# Nanobody mutations against a bacterial HTH cro/C1-type protein

The starting design is a nanobody with no reliably modelled position on its target, a bacterial HTH cro/C1-type domain-containing protein. All structures and binding outcomes here are computer predictions, not measurements.

Target: MKTTFGEYIRLLRNKNELTLTQLAAKLDLDSANLSKIENGKRDFDEKRLPKLAKIFKLNLTELRNEYVTDQIGKHIYETNCTKQLLQVAEEKAEYRRKLNKTLQA

Starting nanobody: QVKLEESGGGLVQAGRSLRLSCAASEHFASILLIGWFRQAPGKERESVAVIDFSRDSTSYADSVKGRFTISRDNAKKTLYLQMNSLKPEDTAVYYCAATPFPNSEFSSWGQGTQVTVSS

Modelled complex:
């Protein structure tokens, strides 16, 4: 099953029988802002992930993985990133890991 | 994290039926995928039947279509697998599994129940 992070929030909200207003209040958002987030028109604020996890009793590490993979997928889509460019990006990520090891030593 | 416990396994003659149950510790409200998996000796674990709550759909492995039926009772927090016309190749440990995440592997697993189908 493939969904955006906003669609995932809407699925959780509907399955738990919460209205937009109710979930927005729990997240300290207005309902219009939450509606835009659910529809993919606005990014969910990463700083609110712990609150979202608490509301739905989700493991925060796994929830953060869902969020991060959606953000990466969105960026790949928006830039038309090719498989070849993704391979270069992974090589650059490995280089940054090597740099971090050198700086720690 | 939901806890899952399977029951209803055992020894059964080919051609007969068996019903497995999976008791969940919590209501299904946060679960997006829940289903049955099996692992025969020396084989990889395989999907048998899965309910996708987000799409209100059910999927079955080709090898069990028409013979097995997945169902649930939300009030009892219980998932069922009705297994009809059992064959020796259905012999396996059957697992119940669930996840609240749409794009992740199943994160909650039961301990498994043995099903053995004799000729």

Numbering runs sequentially along each chain, without an antibody scheme. Each candidate mutates the best design so far and is compared with it.

## F28N, S54Y, P102S and S104R

These mutations span all three binding loops, where the original residues have no established contacts. Together they are predicted to weaken binding. The candidate also lacks a dependable pose, leaving the cause open.

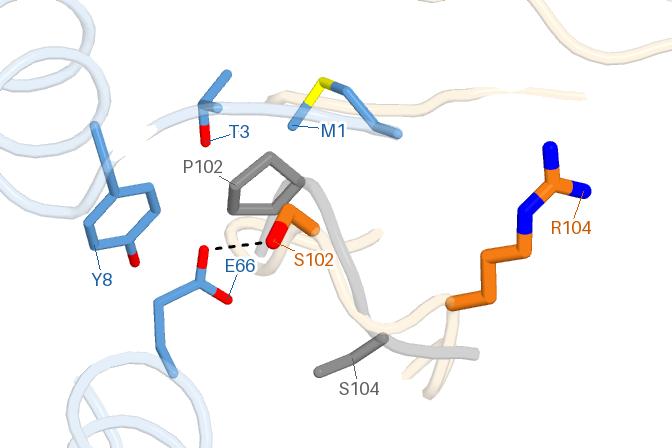
P102S and S104R with target Met1, Thr3, Tyr8 and Glu66; old side chains are gray, new ones orange and target residues blue. Here and below, any dashes link polar atoms that lie close in one sampled model; a bond that most other predictions lack is treated as absent in the text.

## A29I and N103V

Branched hydrophobic side chains replace Ala29 in CDR1 and Asn103 in CDR3, neither with a known partner. Predicted binding weakens, and no trustworthy contacts emerge to explain why.

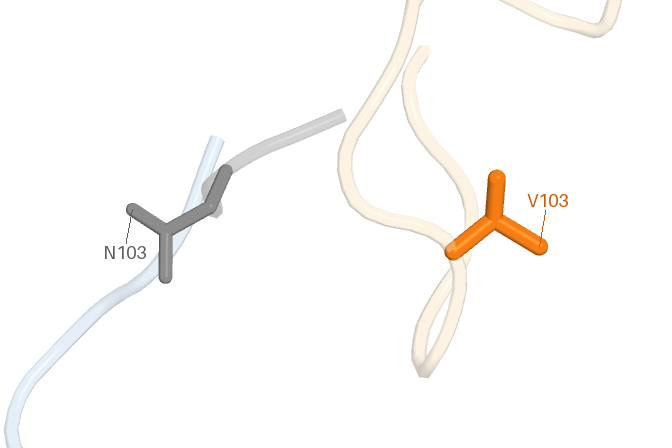
N103V, with the old binder laid onto the new pose and no target residue close enough to draw.

## F28Y, I31L, D52N and R55K

Four conservative mutations alter CDR1 and CDR2, whose contacts are undetermined. Predicted binding is essentially unchanged, and the placement stays uncertain.

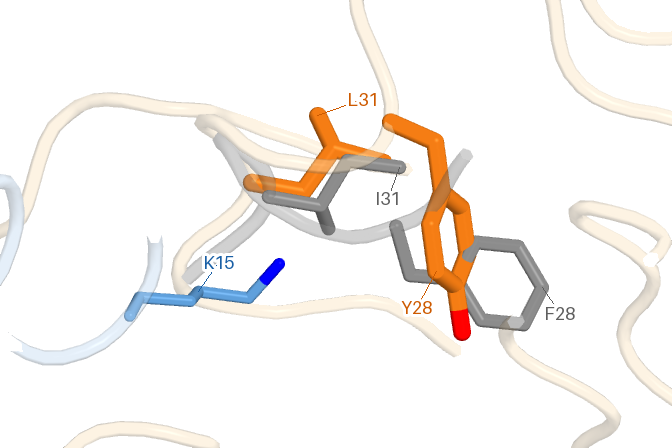
F28Y and I31L with target Lys15.

## F53W and S107L

Phe53 in CDR2 and Ser107 in CDR3, both without assigned partners, gain bulk. This makes little difference to predicted binding and does not settle the pose.

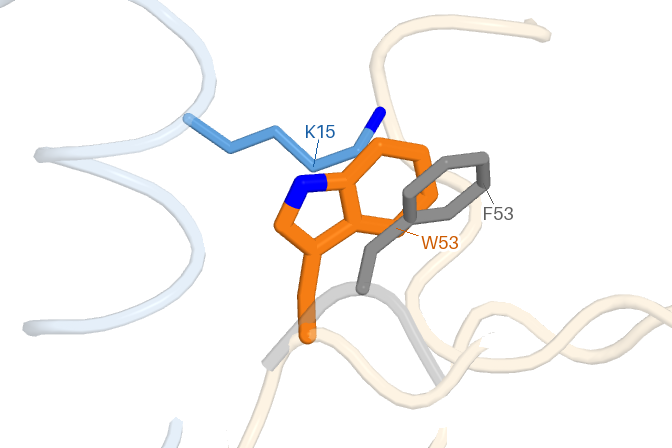
F53W with target Lys15.

## N103K

A long, positive side chain replaces Asn103, whose surroundings are still unclear. Binding is predicted to stay about level, again without a credible interface.

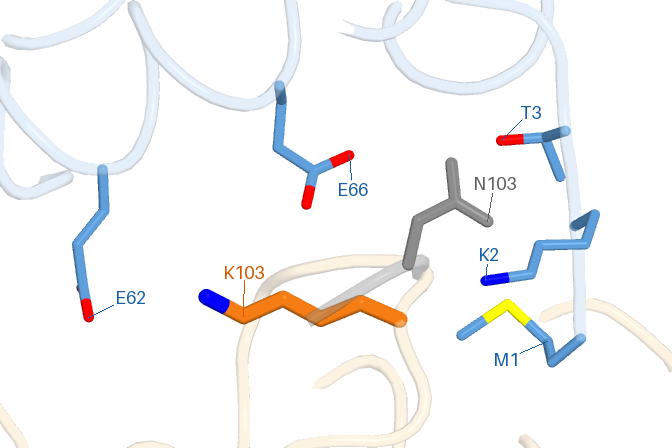
N103K with target Met1, Lys2, Thr3, Glu62 and Glu66.

## P102W

Pro102 in CDR3, with no known contacts, becomes a large aromatic. The mutation is predicted to weaken binding. Proline's restraint on the loop may matter, but there is no reliable pose to confirm this.

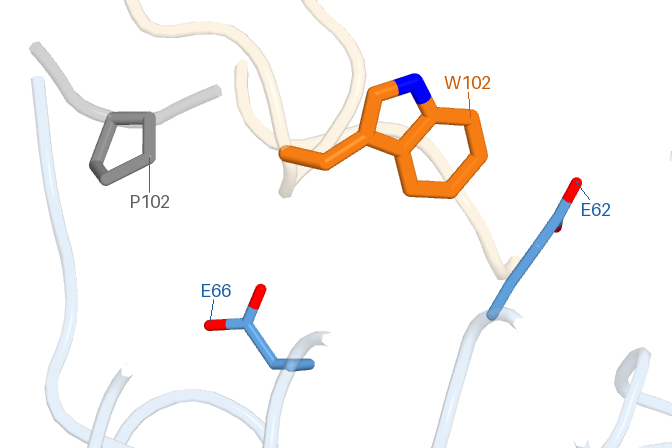
P102W with target Glu62 and Glu66, the old binder laid onto the new pose.

## F28H and D52Y

Polar rings replace Phe28 and Asp52, neither firmly placed against the target. Predicted binding hardly moves and the pose remains unresolved, so the starting design stands.

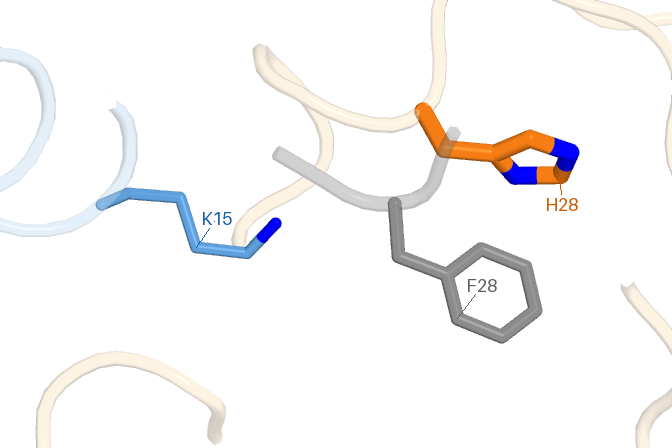
F28H with target Lys15.

## F28W and S54R

Phe28 in CDR1 and Ser54 in CDR2, both lacking defined contacts, take larger side chains. The pair is predicted to strengthen binding greatly and becomes the best design so far.

A defined pose appears: the backbone of Trp28 hydrogen-bonds to target Lys15, while Arg54 lies against target Met1 and Leu11. These may anchor two loops at once, though neither mutation can be credited separately.

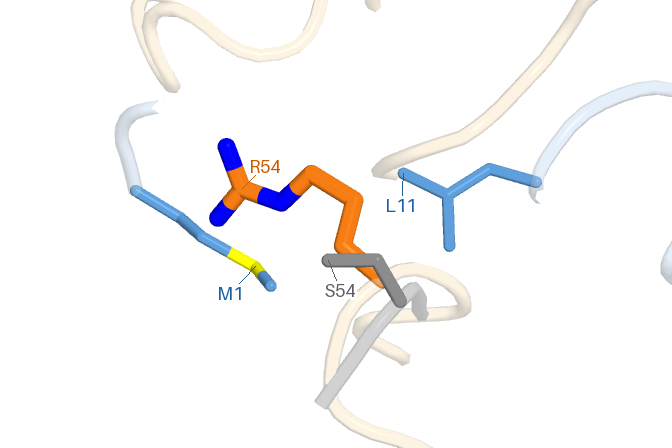
S54R with target Met1 and Leu11.

## S30N and I31K

In CDR1, Ser30 rests against target Phe56 and Leu58, and the backbone of Ile31 hydrogen-bonds to target Lys15. Mutating both is predicted to weaken binding sharply.

Asn30 bonds to the target backbone at Phe56 and Lys57, and Arg54 to that of Met1. However, Lys31 only grazes target Lys15, and Ala29 loses its backbone bond to target Asn16. A charge at 31 may unsettle the loop, although Asn30 could also be responsible.

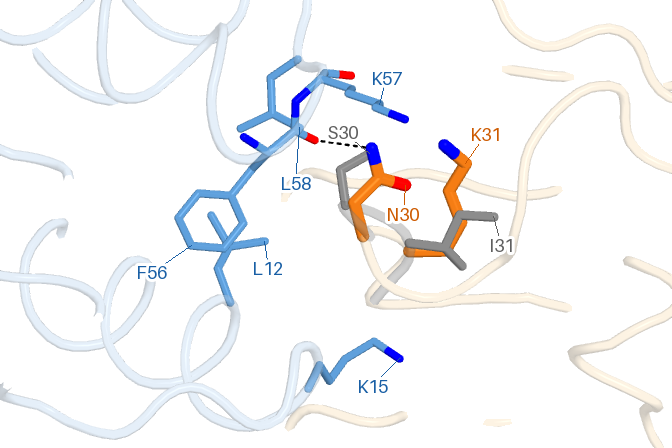
S30N and I31K with target Leu12, Lys15, Phe56, Lys57 and Leu58.

## P102Y and N103M

Pro102 packs against target Thr3 and Tyr8, while Asn103 brushes target Met1, Lys2 and Glu66. With both replaced, predicted binding is much weaker and the pose becomes unreliable. As with P102W, losing the compact, rigid proline is a plausible cause.

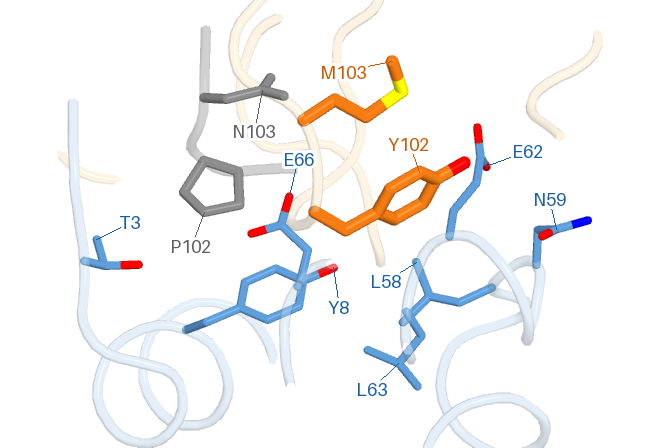
P102Y and N103M laid onto the earlier pose, with target residues including Thr3, Tyr8 and Glu66.

## E26I and P100D

Glu26 in CDR1 just reaches target Lys57. Pro100 in CDR3 touches target Leu58 and hydrogen-bonds through its backbone to target Tyr8. The two mutations are predicted to weaken binding substantially.

Neither new residue holds a contact, and neighboring Phe101 leaves target Leu58 and Leu63. Aspartate probably suits this hydrophobic patch poorly, though the loss of Glu26 may contribute.

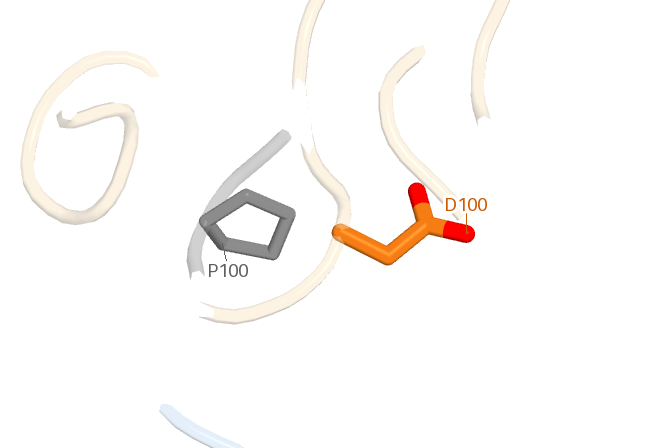
P100D, with the old binder laid onto the new pose and no target residue close enough to draw.

## W28F, S30N, R54S and E105G

This candidate reverts Trp28, whose backbone bonds to target Lys15, and Arg54, which meets target Met1 and Leu11. It also changes Ser30, beside target Phe56 and Leu58, and Glu105, which has no stable contact. The set is predicted to weaken binding.

Phe28 and Ser54 keep those same contacts, so the pose does not strictly need tryptophan or arginine. Asn30 bonds to target Asn16 and the Phe56 backbone, and Ser104 gains a backbone bond to target Glu66. Meanwhile Leu32 trades target Leu11 for Lys15, and Ala29 loses its bond to target Asn16. That bond disappears in both Asn30 candidates, hinting that asparagine displaces CDR1.

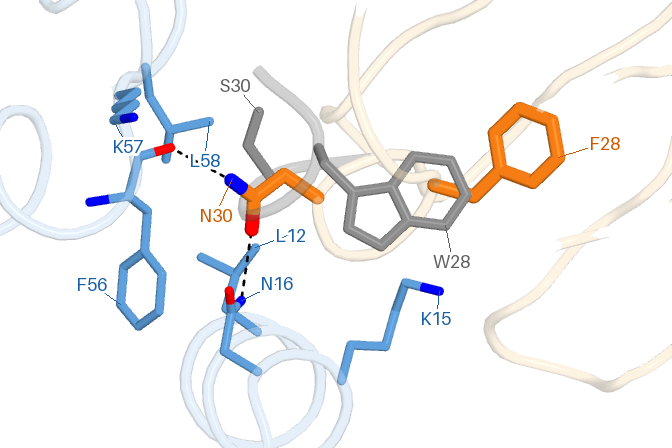
S30N and W28F with target residues including Lys15, Asn16 and Phe56.

## E26Y, W28D, N103V and S104I

Of the residues replaced, Trp28 bonds to target Lys15, Glu26 and Asn103 touch the target lightly, and Ser104 has no lasting partner. Predicted binding weakens steeply. No dependable pose survives, so the contacts cannot single out a cause.

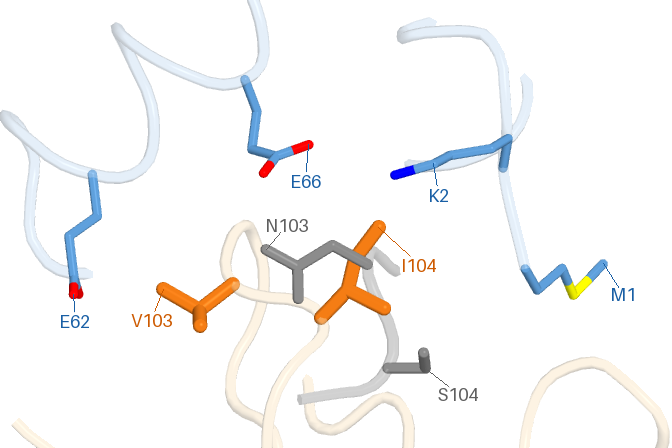
S104I and N103V laid onto the earlier pose, with target Met1, Lys2, Glu62 and Glu66.

## H27W and L32W

Two CDR1 residues become tryptophan: His27, which skims target Lys57, and Leu32, which nestles against target Tyr8, Leu11 and Leu12. Binding is predicted to be far weaker, and the placement is again uncertain. Tryptophan may be too large for the space at 32, though Trp27 is not ruled out.

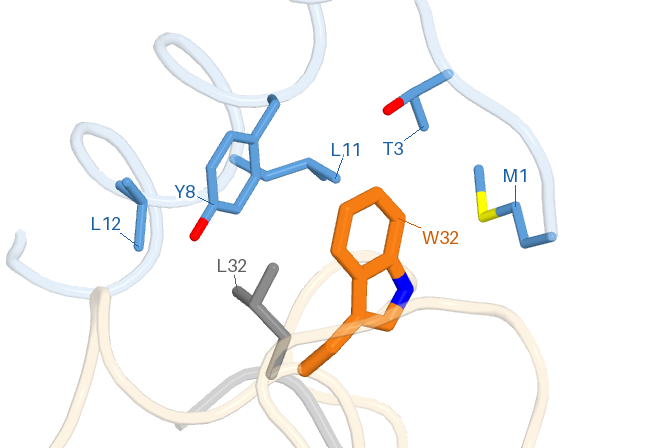
L32W laid onto the earlier pose, with target Met1, Thr3, Tyr8, Leu11 and Leu12.

## A29M

Ala29 contributes only a backbone hydrogen bond to target Asn16. Methionine here is predicted to strengthen binding and joins Trp28 and Arg54 in the best design so far.

Met29 keeps the bond and adds packing against target Asn16, Phe56 and Lys57. Its long, flexible side chain probably covers surface that alanine cannot reach.

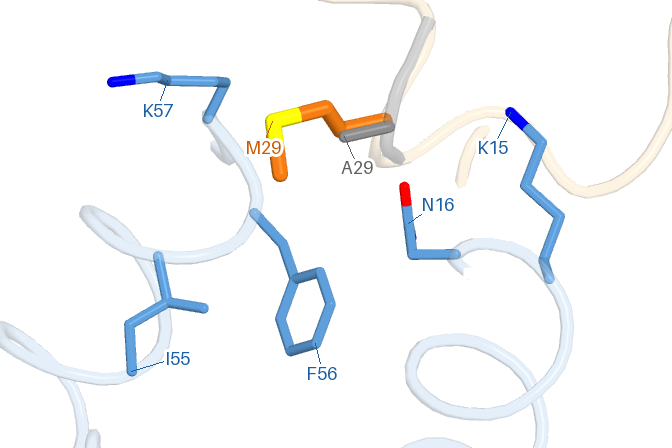
A29M with target Lys15, Asn16, Ile55, Phe56 and Lys57.

## I31E and N103T

Ile31 bonds through its backbone to target Lys15. Asn103 now hydrogen-bonds to target Lys2, Glu66 and the Thr3 backbone. Replacing both is predicted to weaken binding markedly.

Glu31 keeps its backbone bond and Met29 gains one to target Lys15, but Thr103 makes only glancing contact with target Glu66. Losing the asparagine's network is a likely cost. Charge at 31 is also suspect, since both signs have now appeared in weaker predictions.

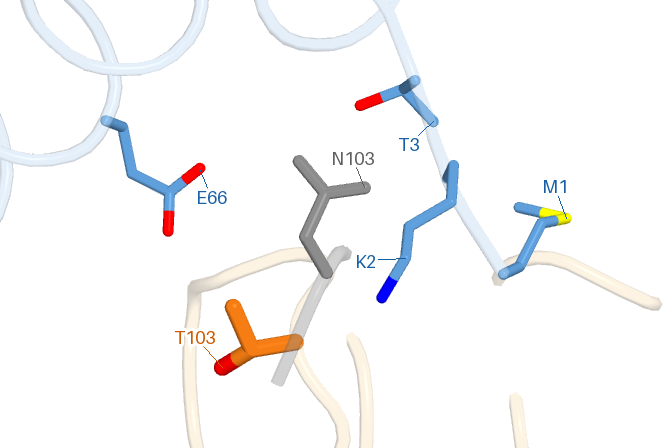
N103T with target Met1, Lys2, Thr3 and Glu66.

## L32I, R54Y, P100F and E105P

Leu32 packs against target Tyr8, Leu11 and Leu12, and Arg54 against target Met1 and Leu11. Pro100 meets target Tyr8 and Leu58, while Glu105 makes no consistent contact. Together the mutations are predicted to strengthen binding, and all four are kept.

Ile32 exchanges target Leu12 for Met1, Tyr54 keeps arginine's partners, Phe100 retains only the backbone bond to target Tyr8, and Pro105 stays clear. Ser30 gains a bond to the target's Phe56 backbone and Pro102 reaches target Glu66, while Asn103 loses its packing on target Lys2 and its bond to Thr3. The loops may simply seat better, but no single mutation is isolated.

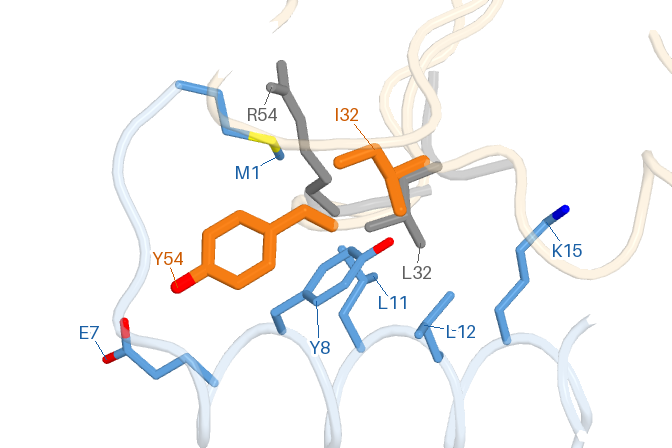
L32I and R54Y with target residues including Met1, Tyr8, Leu11 and Leu12.

## The resulting design

The best design overall carries F28W, A29M, L32I, S54Y, P100F and E105P. It has a confidently modelled interface and is predicted to bind far more strongly than the start.

Final nanobody: QVKLEESGGGLVQAGRSLRLSCAASEHWMSIILIGWFRQAPGKERESVAVIDFYRDSTSYADSVKGRFTISRDNAKKTLYLQMNSLKPEDTAVYYCAATFFPNSPFSSWGQGTQVTVSS

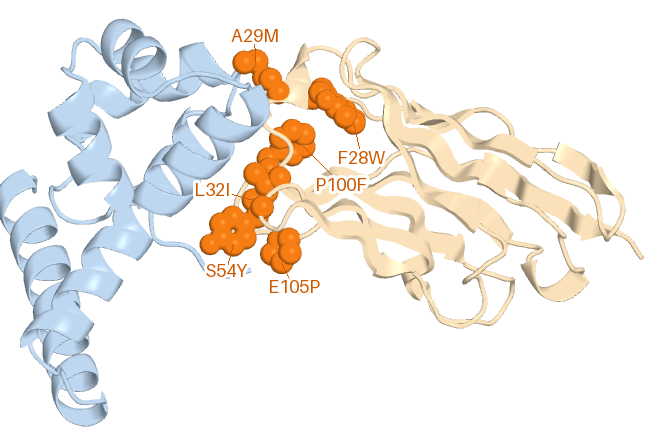
The final complex, with the target pale blue, the binder pale orange and side chains that differ from the start as orange spheres.

## What this target wants

The predictions favor a CDR1 whose backbone at 28, 29 and 31 hydrogen-bonds to target Lys15 and Asn16. Methionine at 29, reaching target Phe56 and Lys57, is the only gain traced to one mutation. The favored designs keep tryptophan at 28, small serine at 30, uncharged isoleucine at 31, and leucine or isoleucine at 32 against target Tyr8 and Leu11. In CDR2, Phe53 meets target Lys15, while tyrosine or arginine at 54 covers target Met1 and Leu11.

In CDR3, they favor a nonpolar residue at 100, Phe101 against target Tyr8, Leu58 and Leu63, compact proline at 102, and asparagine at 103 to hydrogen-bond with target Glu66 and Thr69.

They disfavor a large aromatic at 102. Asparagine at 30, charge at 31, tryptophan at 32, aspartate at 28 or 100, and valine, methionine or threonine at 103 also look risky, although each was tried only alongside other mutations.